# Antibody mutations at the interface with a DUF3791 protein

The target was a small DUF3791 domain-containing protein from Prevotellaceae.

Target sequence: MDLTHNIIEYVNCCVGAFANRFKLTLAQSYAYLRRFKGIDFLIDCYAAEHTLSIEDVVEDIMLLCQKNGGRVGC

Starting antibody Fv: VH: EVQLVQSGAEVKKPGESLKISCKGSGYTSDSYSIGWVRQMPGKGLEWMGIIIVSAPFTRYSPSFQGQVTISADKSITTAYLQWSSLKASDTAMYYCARRGSTALFAYWGQGTLVTVSS VL: DIVMTQTPLSSPVTLGQPASISCRSSQSLLNFYGYNGLSWLQQRPGQPPRLLIYDATNRLSGVPDRFSGSGAGTDFTLKISRVEAEDVGVYYCMQTMQPPFTFGGGTKVEIK

The two are predicted to dock like this:
């Protein structure tokens, strides 16, 4: 499905942007976002997130992960 | 079919509190967003804020931050818009809207008319 | 805040003739991934708004193909190729690239 490919590509790019913002490797960013529900959030909320600027998206996933116990961006 | 049913029209006096509701049906996903939009009589549309229910996140337009509370009860698929102290300038039609799979604001409630007069 | 400017304010049209509505944003709505966070809504008299177009060009399922969206960046257009009586109402553009999400002032389409 074209939507599924778009969501996967979007998530991958957000993982990269989060890594760049917080000086993580891609592997660290992925593991962190997976552990603290950031990846689940991006998939589930694609409609609300995919048109936002990258700065707004990274802030959303930072805050979401913090609510789930993550410490990046604190 | 996705449906959003809003609570009925309200007639209030300044200073009174009010909580209006937006009940969803026809979807099984726990991941959704509800936005609130104001339309003052004879005027255009204004985005008030959004709640992303699964997170949850709430974002407010700066114009409405501190003026209203947006909340949700996931167990009954209902979102709320609440005022602690209504003003005459709150007289308006209030709409809720829900995302679809790819589009924000794909489904709209019928509106709740709130009239605040002294 | 991103300001959305619609023109015209009123568009009286003869049945069966085209209508064209313009929306301009104060800054680009093209995000990092190449999506334009621009939607078009229709509000028929006495009814709630209805989504027609999302991501600037994508028609929502069930919307007639006489509606088309075009544009990118800061300039967007909604076209109705052949206006029908049921198309009477107010049309709004809305940006969803940067909170607060903001609407254009609306364009009233009416039959003359």
């Amino acid at each position: 499905m074209d939507l599924t490919h778009n969501i996967i590509e979007y998530v991958n790019c957000c993982v990269g942007a989060f890594a760049n913002r917080f000086k993580l490797t891609l592997a660290q960013s992925y593991a962190y976002l997976r552990r603290f529900k950031g990846i689940d959030f991006l998939i589930d909320c694609y409609a609300a997130e995919h048109t936002l600027s990258i700065e707004d998206v990274v802030e959303d996933i930072m805050l979401l992960c913090q609510k789930n116990g993550g410490r990046v961006g604190c | 079919e996705v449906q959003l049913v809003q609570s009925g029209a309200e007639v209030k006096k300044p200073g009174e509190s009010l909580k209006i509701s937006c009940k969803g049906s026809g979807y099984t996903s726990d991941s959704y967003s509800i936005g609130w939009v104001r339309q003052m009589p004879g005027k255009g549309l204004e985005w008030m804020g959004i709640i992303i229910v699964s997170a949850p996140f709430t974002r407010y337009s700066p114009s409405f931050q501190g003026q209203v509370t947006i909340s949700a009860d996931k167990s009954i698929t209902t979102a709320y818009l609440q005022w602690s102290s209504l003003k005459a300038s709150d007289t308006a039609m209030y709409y809720c809207a829900r995302r679809g799979s790819t589009a924000l604001f794909a489904y709209w409630g019928q509106g709740t008319l709130v009239t605040v007069s002294s | 805040d991103i300001v959305m400017t619609q023109t015209p304010l009123s568009s009286p049209v003869t049945l069966g003739q085209p209508a064209s509505i313009s929306c301009r944003s104060s800054q680009s709505l093209l995000n990092f991934y190449g999506y334009n966070g621009l939607s078009w809504l229709q509000q028929r008299p006495g009814q709630p708004p209805r989504l027609l177009i999302y991501d600037a060009t994508n028609r929502l399922s069930g919307v007639p193909d006489r509606f088309s969206g075009s544009g990118a960046g800061t300039d967007f257009t909604l076209k109705i190729s052949r206006v029908e009586a049921e198309d009477v109402g107010v049309y709004y553009c809305m940006q969803t690239m940067q909170p607060p999400f903001t609407f254009g002032g609306g364009t009233k389409v009416e039959i003359k």

The site on the target centred on a short loop, Thr51 to Ser53, and the helices on either side, which presented Phe41 to His50 and Ile54 to Lys67. Helical residues nearer the target's N-terminus, including Leu3, Tyr10 and Cys13, completed the surface. Antibody residues are labelled heavy or light and numbered sequentially along each chain.

All structures and mutation effects came from computation, and none was measured in an experiment. Each candidate was built on and compared with the baseline, the best design up to that point.

## The heavy-chain loops and light CDR-L1

Heavy Arg99→Phe + heavy Thr102→Tyr + light Tyr35→Val + light Gly37→Leu was checked in silico and looked like a large downgrade. In the baseline, heavy Arg99 hydrogen-bonded to the backbone of target Asp44, and light Tyr35 to target Tyr46. Heavy Thr102 lay against target Leu3, while light Gly37 grazed target Thr51. The candidate could not be placed reliably on the target, so its contacts were unknown, and no single mutation could be blamed.

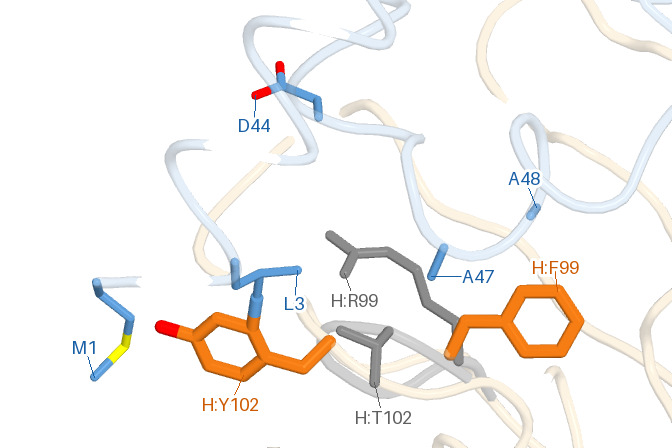
Heavy Thr102→Tyr and heavy Arg99→Phe near target Leu3, Asp44 and Ala47, with old side chains in gray, new ones in orange and target residues in blue. Each close-up shows one of several predicted models, with close polar atoms joined by dashes; only those that persist from model to model count as bonds in the text.

Heavy Ser31→Lys was expected to leave binding about as it was. The serine's hydrogen bond to target Asp44 became a salt bridge, and packing against that residue remained. Trading one polar link for another apparently added little, and the serine stayed.

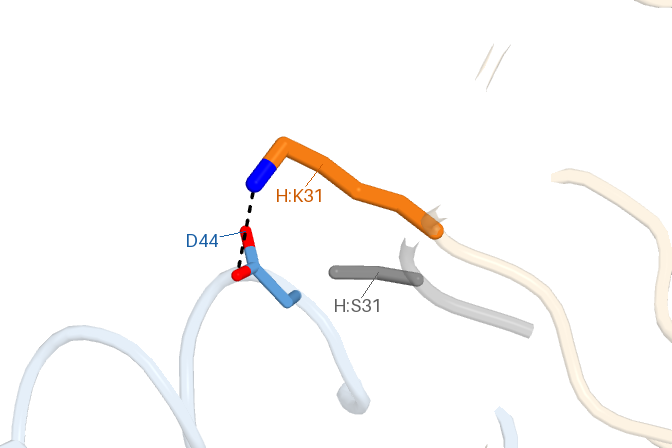
Heavy Ser31→Lys beside target Asp44.

After heavy Arg59→Gly, the antibody was predicted to bind far more loosely. The arginine had formed a salt bridge with target Asp60, and without it no dependable complex emerged. Glycine removes the charge and makes the backbone more flexible, either of which may have unsettled CDR-H2 against this acidic helix.

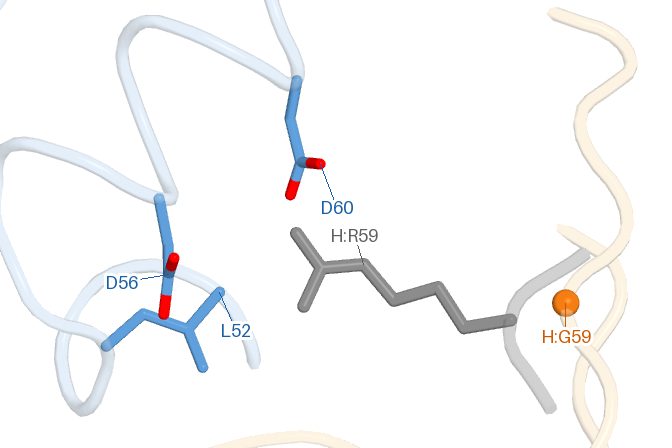
Heavy Arg59→Gly with target Leu52, Asp56 and Asp60.

Light Tyr33→Val, checked in silico, looked like a large upgrade. The tyrosine had rested on target Tyr10, Cys13 and Ile54, and valine kept Tyr10 and Cys13. Elsewhere, light Phe32 now reached target Val57, and light Pro99 met target Asp56. A compact hydrophobic side chain may have let the light chain settle more closely than the bulky ring allowed. This candidate became the baseline.

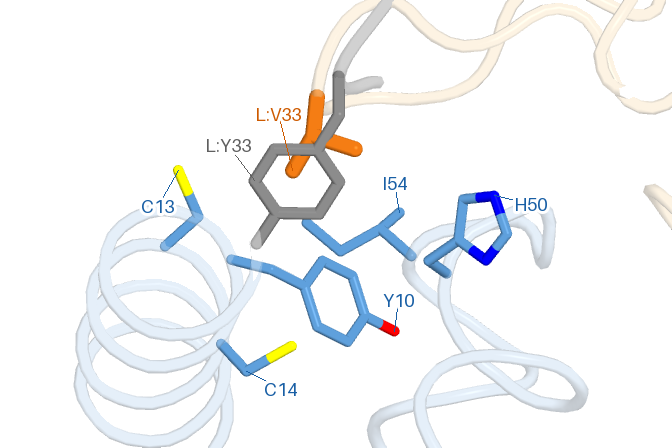
Light Tyr33→Val among target Tyr10, Cys13 and Ile54.

Heavy Ile52→Lys + heavy Phe57→Leu + heavy Arg59→Asn + heavy Leu104→Thr was expected to weaken binding greatly. In the baseline, heavy Ile52 covered target Phe41, heavy Leu104 touched target Ala48, and heavy Phe57 and Arg59 both engaged target Asp60. The candidate had no trustworthy bound structure. A charge placed beside an aromatic ring, reduced hydrophobic surface and loss of the salt bridge were all plausible causes that could not be separated.

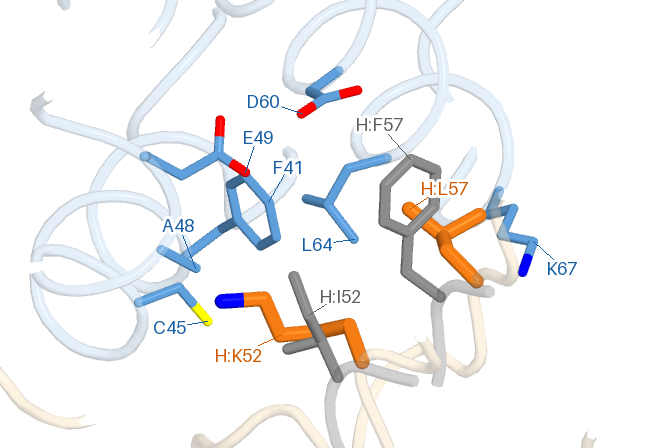
Heavy Ile52→Lys and heavy Phe57→Leu, laid onto the earlier design's pose, near target Phe41, Cys45 and Asp60.

After light Phe32→Ile, the antibody was predicted to bind much more loosely. The ring had spanned target Cys13, Ser53, Ile54 and Val57, whereas isoleucine reached only Ile54. Light Asn31 also lost its packing on target Thr51 and Leu52, and light Pro99 parted from target Asp56, although heavy Ala55 gained contact with target Phe41. Hydrophobicity alone seemed insufficient here, and the broad ring probably helped seat its neighbours.

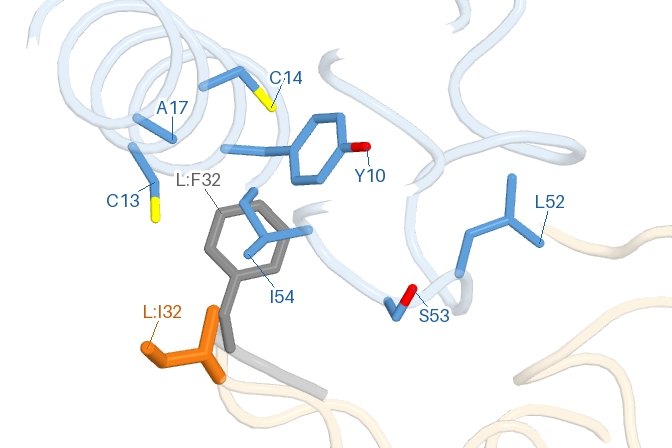
Light Phe32→Ile among target Cys13, Ala17, Ser53 and Ile54.

## The CDR3 loops and their surroundings

Heavy Thr102→Lys was checked in silico and looked like a large downgrade. Both side chains lay against target Leu3, so the contacts did not explain the drop.

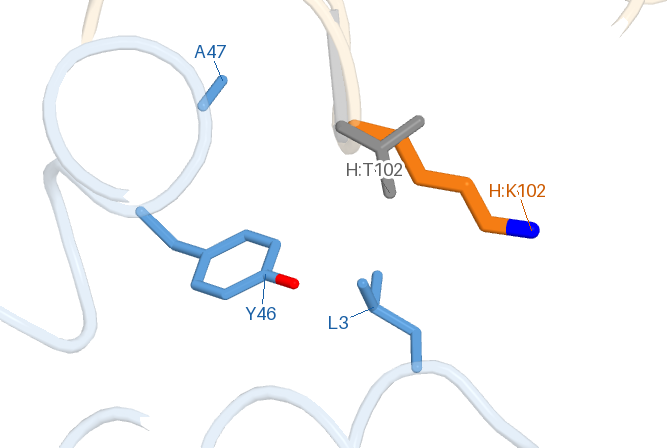
Heavy Thr102→Lys near target Leu3, Tyr46 and Ala47.

Light Pro99→Arg was expected to improve binding. Proline had simply rested against target Leu52 and Asp56. Arginine kept the Leu52 contact, made a backbone hydrogen bond with Asp56, and formed salt bridges with target Glu49 and Asp60. Its shape seemed well suited to this spot, with a hydrocarbon stem to lie along the leucine and a positive tip to reach the surrounding acids. The mutation joined light Val33 in the baseline.

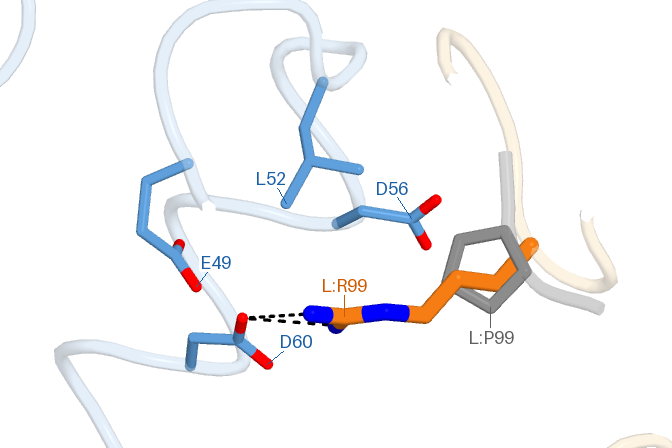
Light Pro99→Arg with target Glu49, Leu52, Asp56 and Asp60.

After heavy Ile52→Thr + heavy Ser101→Asn + light Gly37→Leu + light Thr96→His, predicted binding was far weaker. Heavy Ile52 had packed against target Phe41 and Cys45, while heavy Ser101 sat at the fringe. Light Thr96 had hydrogen-bonded to target Thr51, with light Gly37 just brushing the same residue. Larger side chains may have crowded that loop, or the polar threonine may have suited target Phe41 poorly, but the modelled complex was too uncertain to tell.

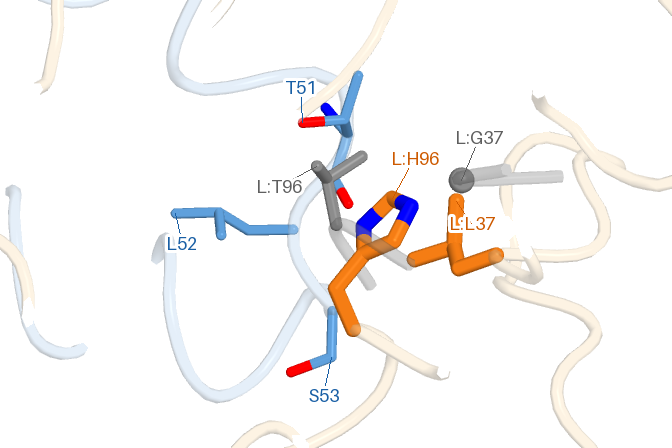
Light Thr96→His and light Gly37→Leu beside target Thr51, Leu52 and Ser53.

Heavy Ser101→Glu, checked in silico, looked like a wash and was not kept. Serine and glutamate alike only skimmed target Leu3, Tyr46 and Ala47, none of which offered the new charge an opposite one.

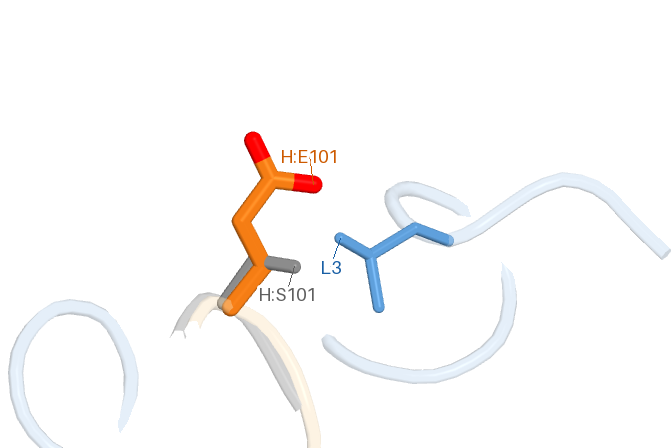
Heavy Ser101→Glu near target Leu3.

Heavy Ser31→Tyr was expected to leave binding essentially unchanged. In this baseline the serine touched only target Asp44, and the ring extended that contact to target Phe41 and Cys45. The wider footprint brought no computed benefit, a reminder that added contact need not mean a better design, and the baseline stood.

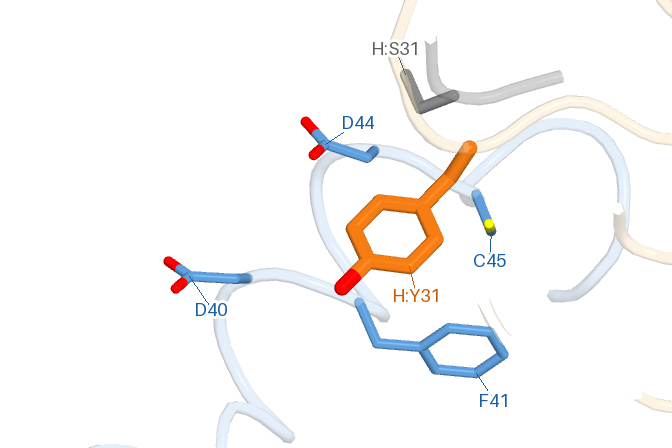
Heavy Ser31→Tyr with target Phe41, Asp44 and Cys45.

After heavy Thr102→Lys, this time on the baseline carrying light Arg99, the antibody was predicted to bind much as before. Lysine again replaced threonine against target Leu3, and it was not kept. Nothing in those contacts showed why the same mutation had been so costly earlier. Its effect may have depended on the rest of the design, or on variation between predictions.

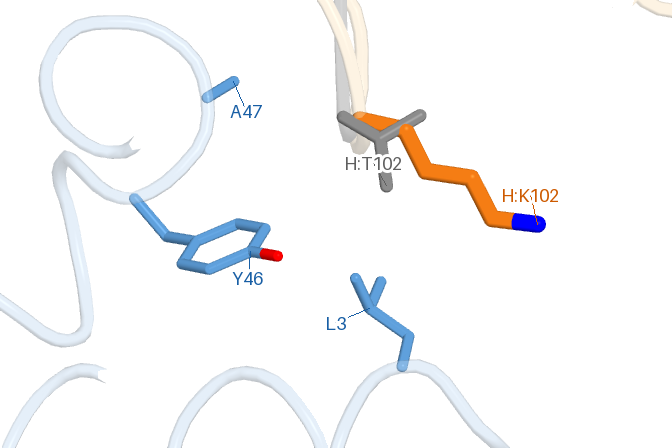
Heavy Thr102→Lys beside target Leu3, Tyr46 and Ala47.

Heavy Ser101→Thr was checked in silico and looked like a wash. Even with the extra methyl group, the residue stayed at the edge of target Leu3, Tyr46 and Ala47. Together with the glutamate result, this suggested a position that contributed little, and serine remained.

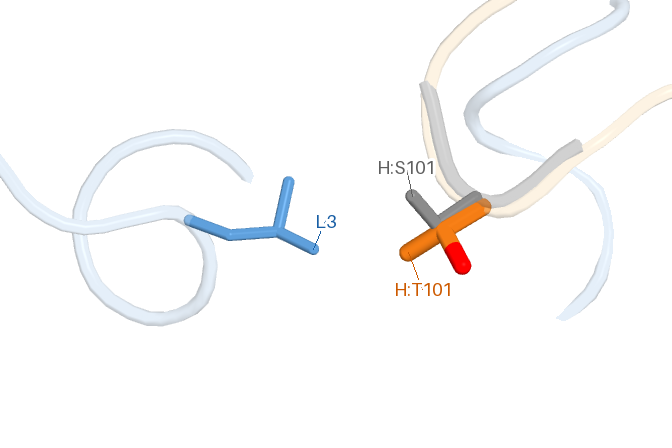
Heavy Ser101→Thr near target Leu3.

## The target's central loop and flanking helices

Heavy Ile52→His + heavy Ser101→Tyr + light Asn31→Phe + light Met97→Leu was expected to weaken binding severely, and the candidate found no convincing position on the target. Light Asn31 had hydrogen-bonded to the backbone of target His50, Thr51 and Leu52, which a phenylalanine side chain cannot do. That made it a plausible cause. However, heavy Ile52 on target Phe41 and Cys45, light Met97 on target Ser53 and the peripheral heavy Ser101 all changed with it.

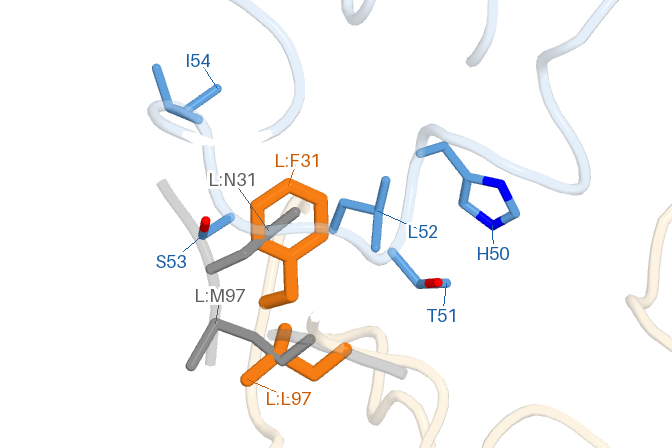
Light Asn31→Phe and light Met97→Leu along target His50 to Ile54.

After heavy Arg99→Phe + heavy Ser101→Leu + light Phe32→Val + light Thr96→Gln, the antibody was predicted to bind far more loosely. Heavy Phe99 touched target Ala48 but lacked the arginine's hydrogen bond to target Asp44, and heavy Leu101 stayed marginal. Light Gln96 kept the backbone hydrogen bond with target Thr51 and lost the side-chain one. Light Val32 held only target Ile54, giving up Cys13, Ala17, Ser53 and Val57.

Light Asn31 also lost its packing on the target loop, and light Arg99 its hydrogen bond to target Asp56. The pattern resembled that of light Phe32→Ile, suggesting that the missing ring contributed, though this candidate did not isolate it.

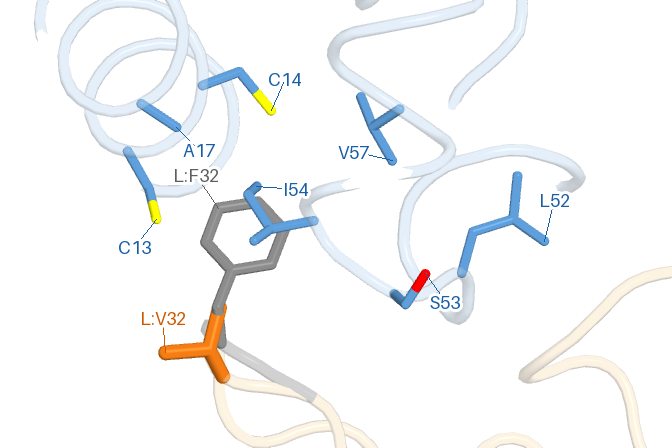
Light Phe32→Val among target Cys13, Ala17, Ile54 and Val57.

Heavy Ser31→Lys + heavy Pro56→Asp + heavy Arg99→Ser + light Met97→Phe was checked in silico and looked like an upgrade. Heavy Lys31 formed a salt bridge with target Asp44, and heavy Asp56 added one with target Lys67 while preserving the backbone hydrogen bond there. Heavy Ser99 gave up the arginine's bond to target Asp44 and scarcely reached target Ala47. Light Phe97 engaged target Ser53 as methionine had, through packing and a bond between backbones.

Nearby, heavy Ala55 gained contacts with target Phe41 and Lys67, and heavy Phe57 with target Leu63. Better charge pairing and a closer CDR-H2 may have accounted for the gain, but no mutation could take the credit alone, and heavy Ser31→Lys had been neutral by itself. All four entered the baseline.

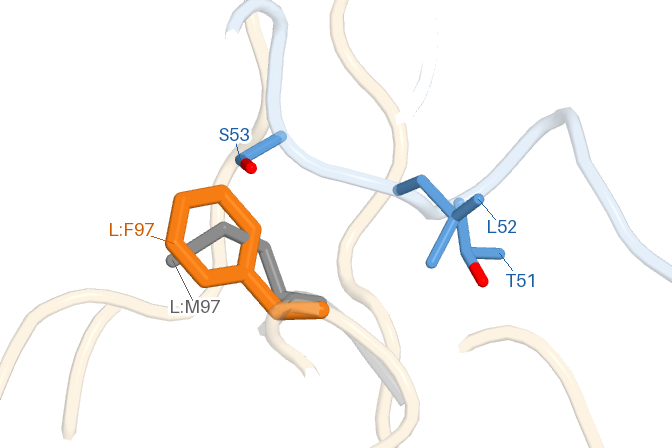
Light Met97→Phe beside target Thr51, Leu52 and Ser53.

Heavy Phe57→Asn + heavy Arg59→Asn + light Phe97→Ser + light Arg99→Tyr was expected to weaken binding. Heavy Asn57 hydrogen-bonded to target Asp60 in place of the ring's packing on target Phe41, Asp60, Leu63 and Leu64. Heavy Asn59 lost the salt bridges to target Glu59 and Asp60, and light Ser97 kept only the backbone bond to target Ser53. Light Tyr99 lay against target Leu52 and Asp56 but exchanged the Asp60 salt bridge for a hydrogen bond.

Heavy Asp56 also lost its salt bridge to target Lys67, while heavy Leu104 picked up target Ala47. Taken together, the new contacts seemed a poor substitute for charge pairing and hydrophobic cover on the acidic helix.

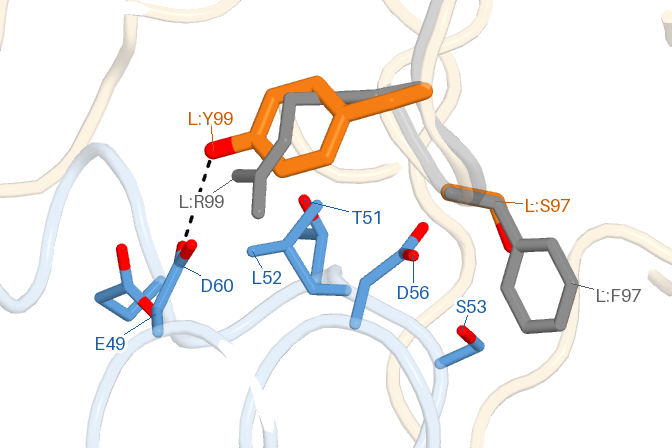
Light Arg99→Tyr and light Phe97→Ser with target Leu52, Ser53, Asp56 and Asp60.

After heavy Thr102→Met, the antibody was predicted to bind about as before. In this baseline the threonine only grazed target Leu3, Tyr46, Ala47 and His50. The longer methionine packed against Leu3, but this peripheral contact apparently added little, and it was not kept.

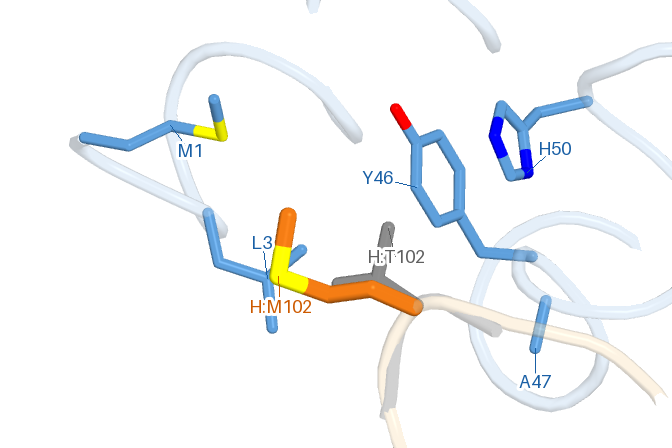
Heavy Thr102→Met near target Leu3, Tyr46, Ala47 and His50.

## The whole interface

The best design overall carried heavy Ser31→Lys + heavy Pro56→Asp + heavy Arg99→Ser + light Tyr33→Val + light Met97→Phe + light Pro99→Arg. It was predicted to bind far better than the starting antibody, and its interface was modelled with confidence.

Final antibody Fv: VH: EVQLVQSGAEVKKPGESLKISCKGSGYTSDKYSIGWVRQMPGKGLEWMGIIIVSADFTRYSPSFQGQVTISADKSITTAYLQWSSLKASDTAMYYCARSGSTALFAYWGQGTLVTVSS VL: DIVMTQTPLSSPVTLGQPASISCRSSQSLLNFVGYNGLSWLQQRPGQPPRLLIYDATNRLSGVPDRFSGSGAGTDFTLKISRVEAEDVGVYYCMQTFQRPFTFGGGTKVEIK

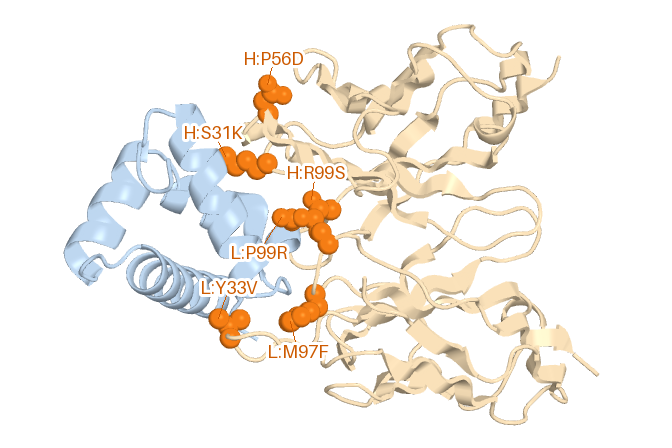
The final complex, with the target in pale blue, the antibody in pale orange and side chains that differ from the start as orange spheres.

At the target's hydrophobic patch around Tyr10, Cys13 and Ile54, the predictions favored an aromatic ring at light 32 beside a compact valine at light 33. Facing target Asp60, they favored arginines at heavy 59 and light 99. Single mutations supported each of these preferences.

Other preferences rested on modelled contacts and combined mutations. Light Asn31 and Thr96 supplied small hydrogen-bonding side chains for the target's central loop, and light Tyr35 and Asp55 bonded to target Tyr46 and His50. Hydrophobic heavy Ile52 and Phe57 covered the surface around target Phe41, while an acidic residue at heavy 56 complemented target Lys67.

The predictions argued against replacing light Phe32 with a smaller branched side chain or stripping heavy Arg59 and, less directly, against crowding target Thr51 or making heavy 52 polar. Single mutations at heavy 31, 101 and 102 offered no gain, and lysine at heavy 102 was a risk. Overall, they favored closely fitted hydrophobic side chains, intact hydrogen bonds to the central loop and positive charge toward the acidic helix.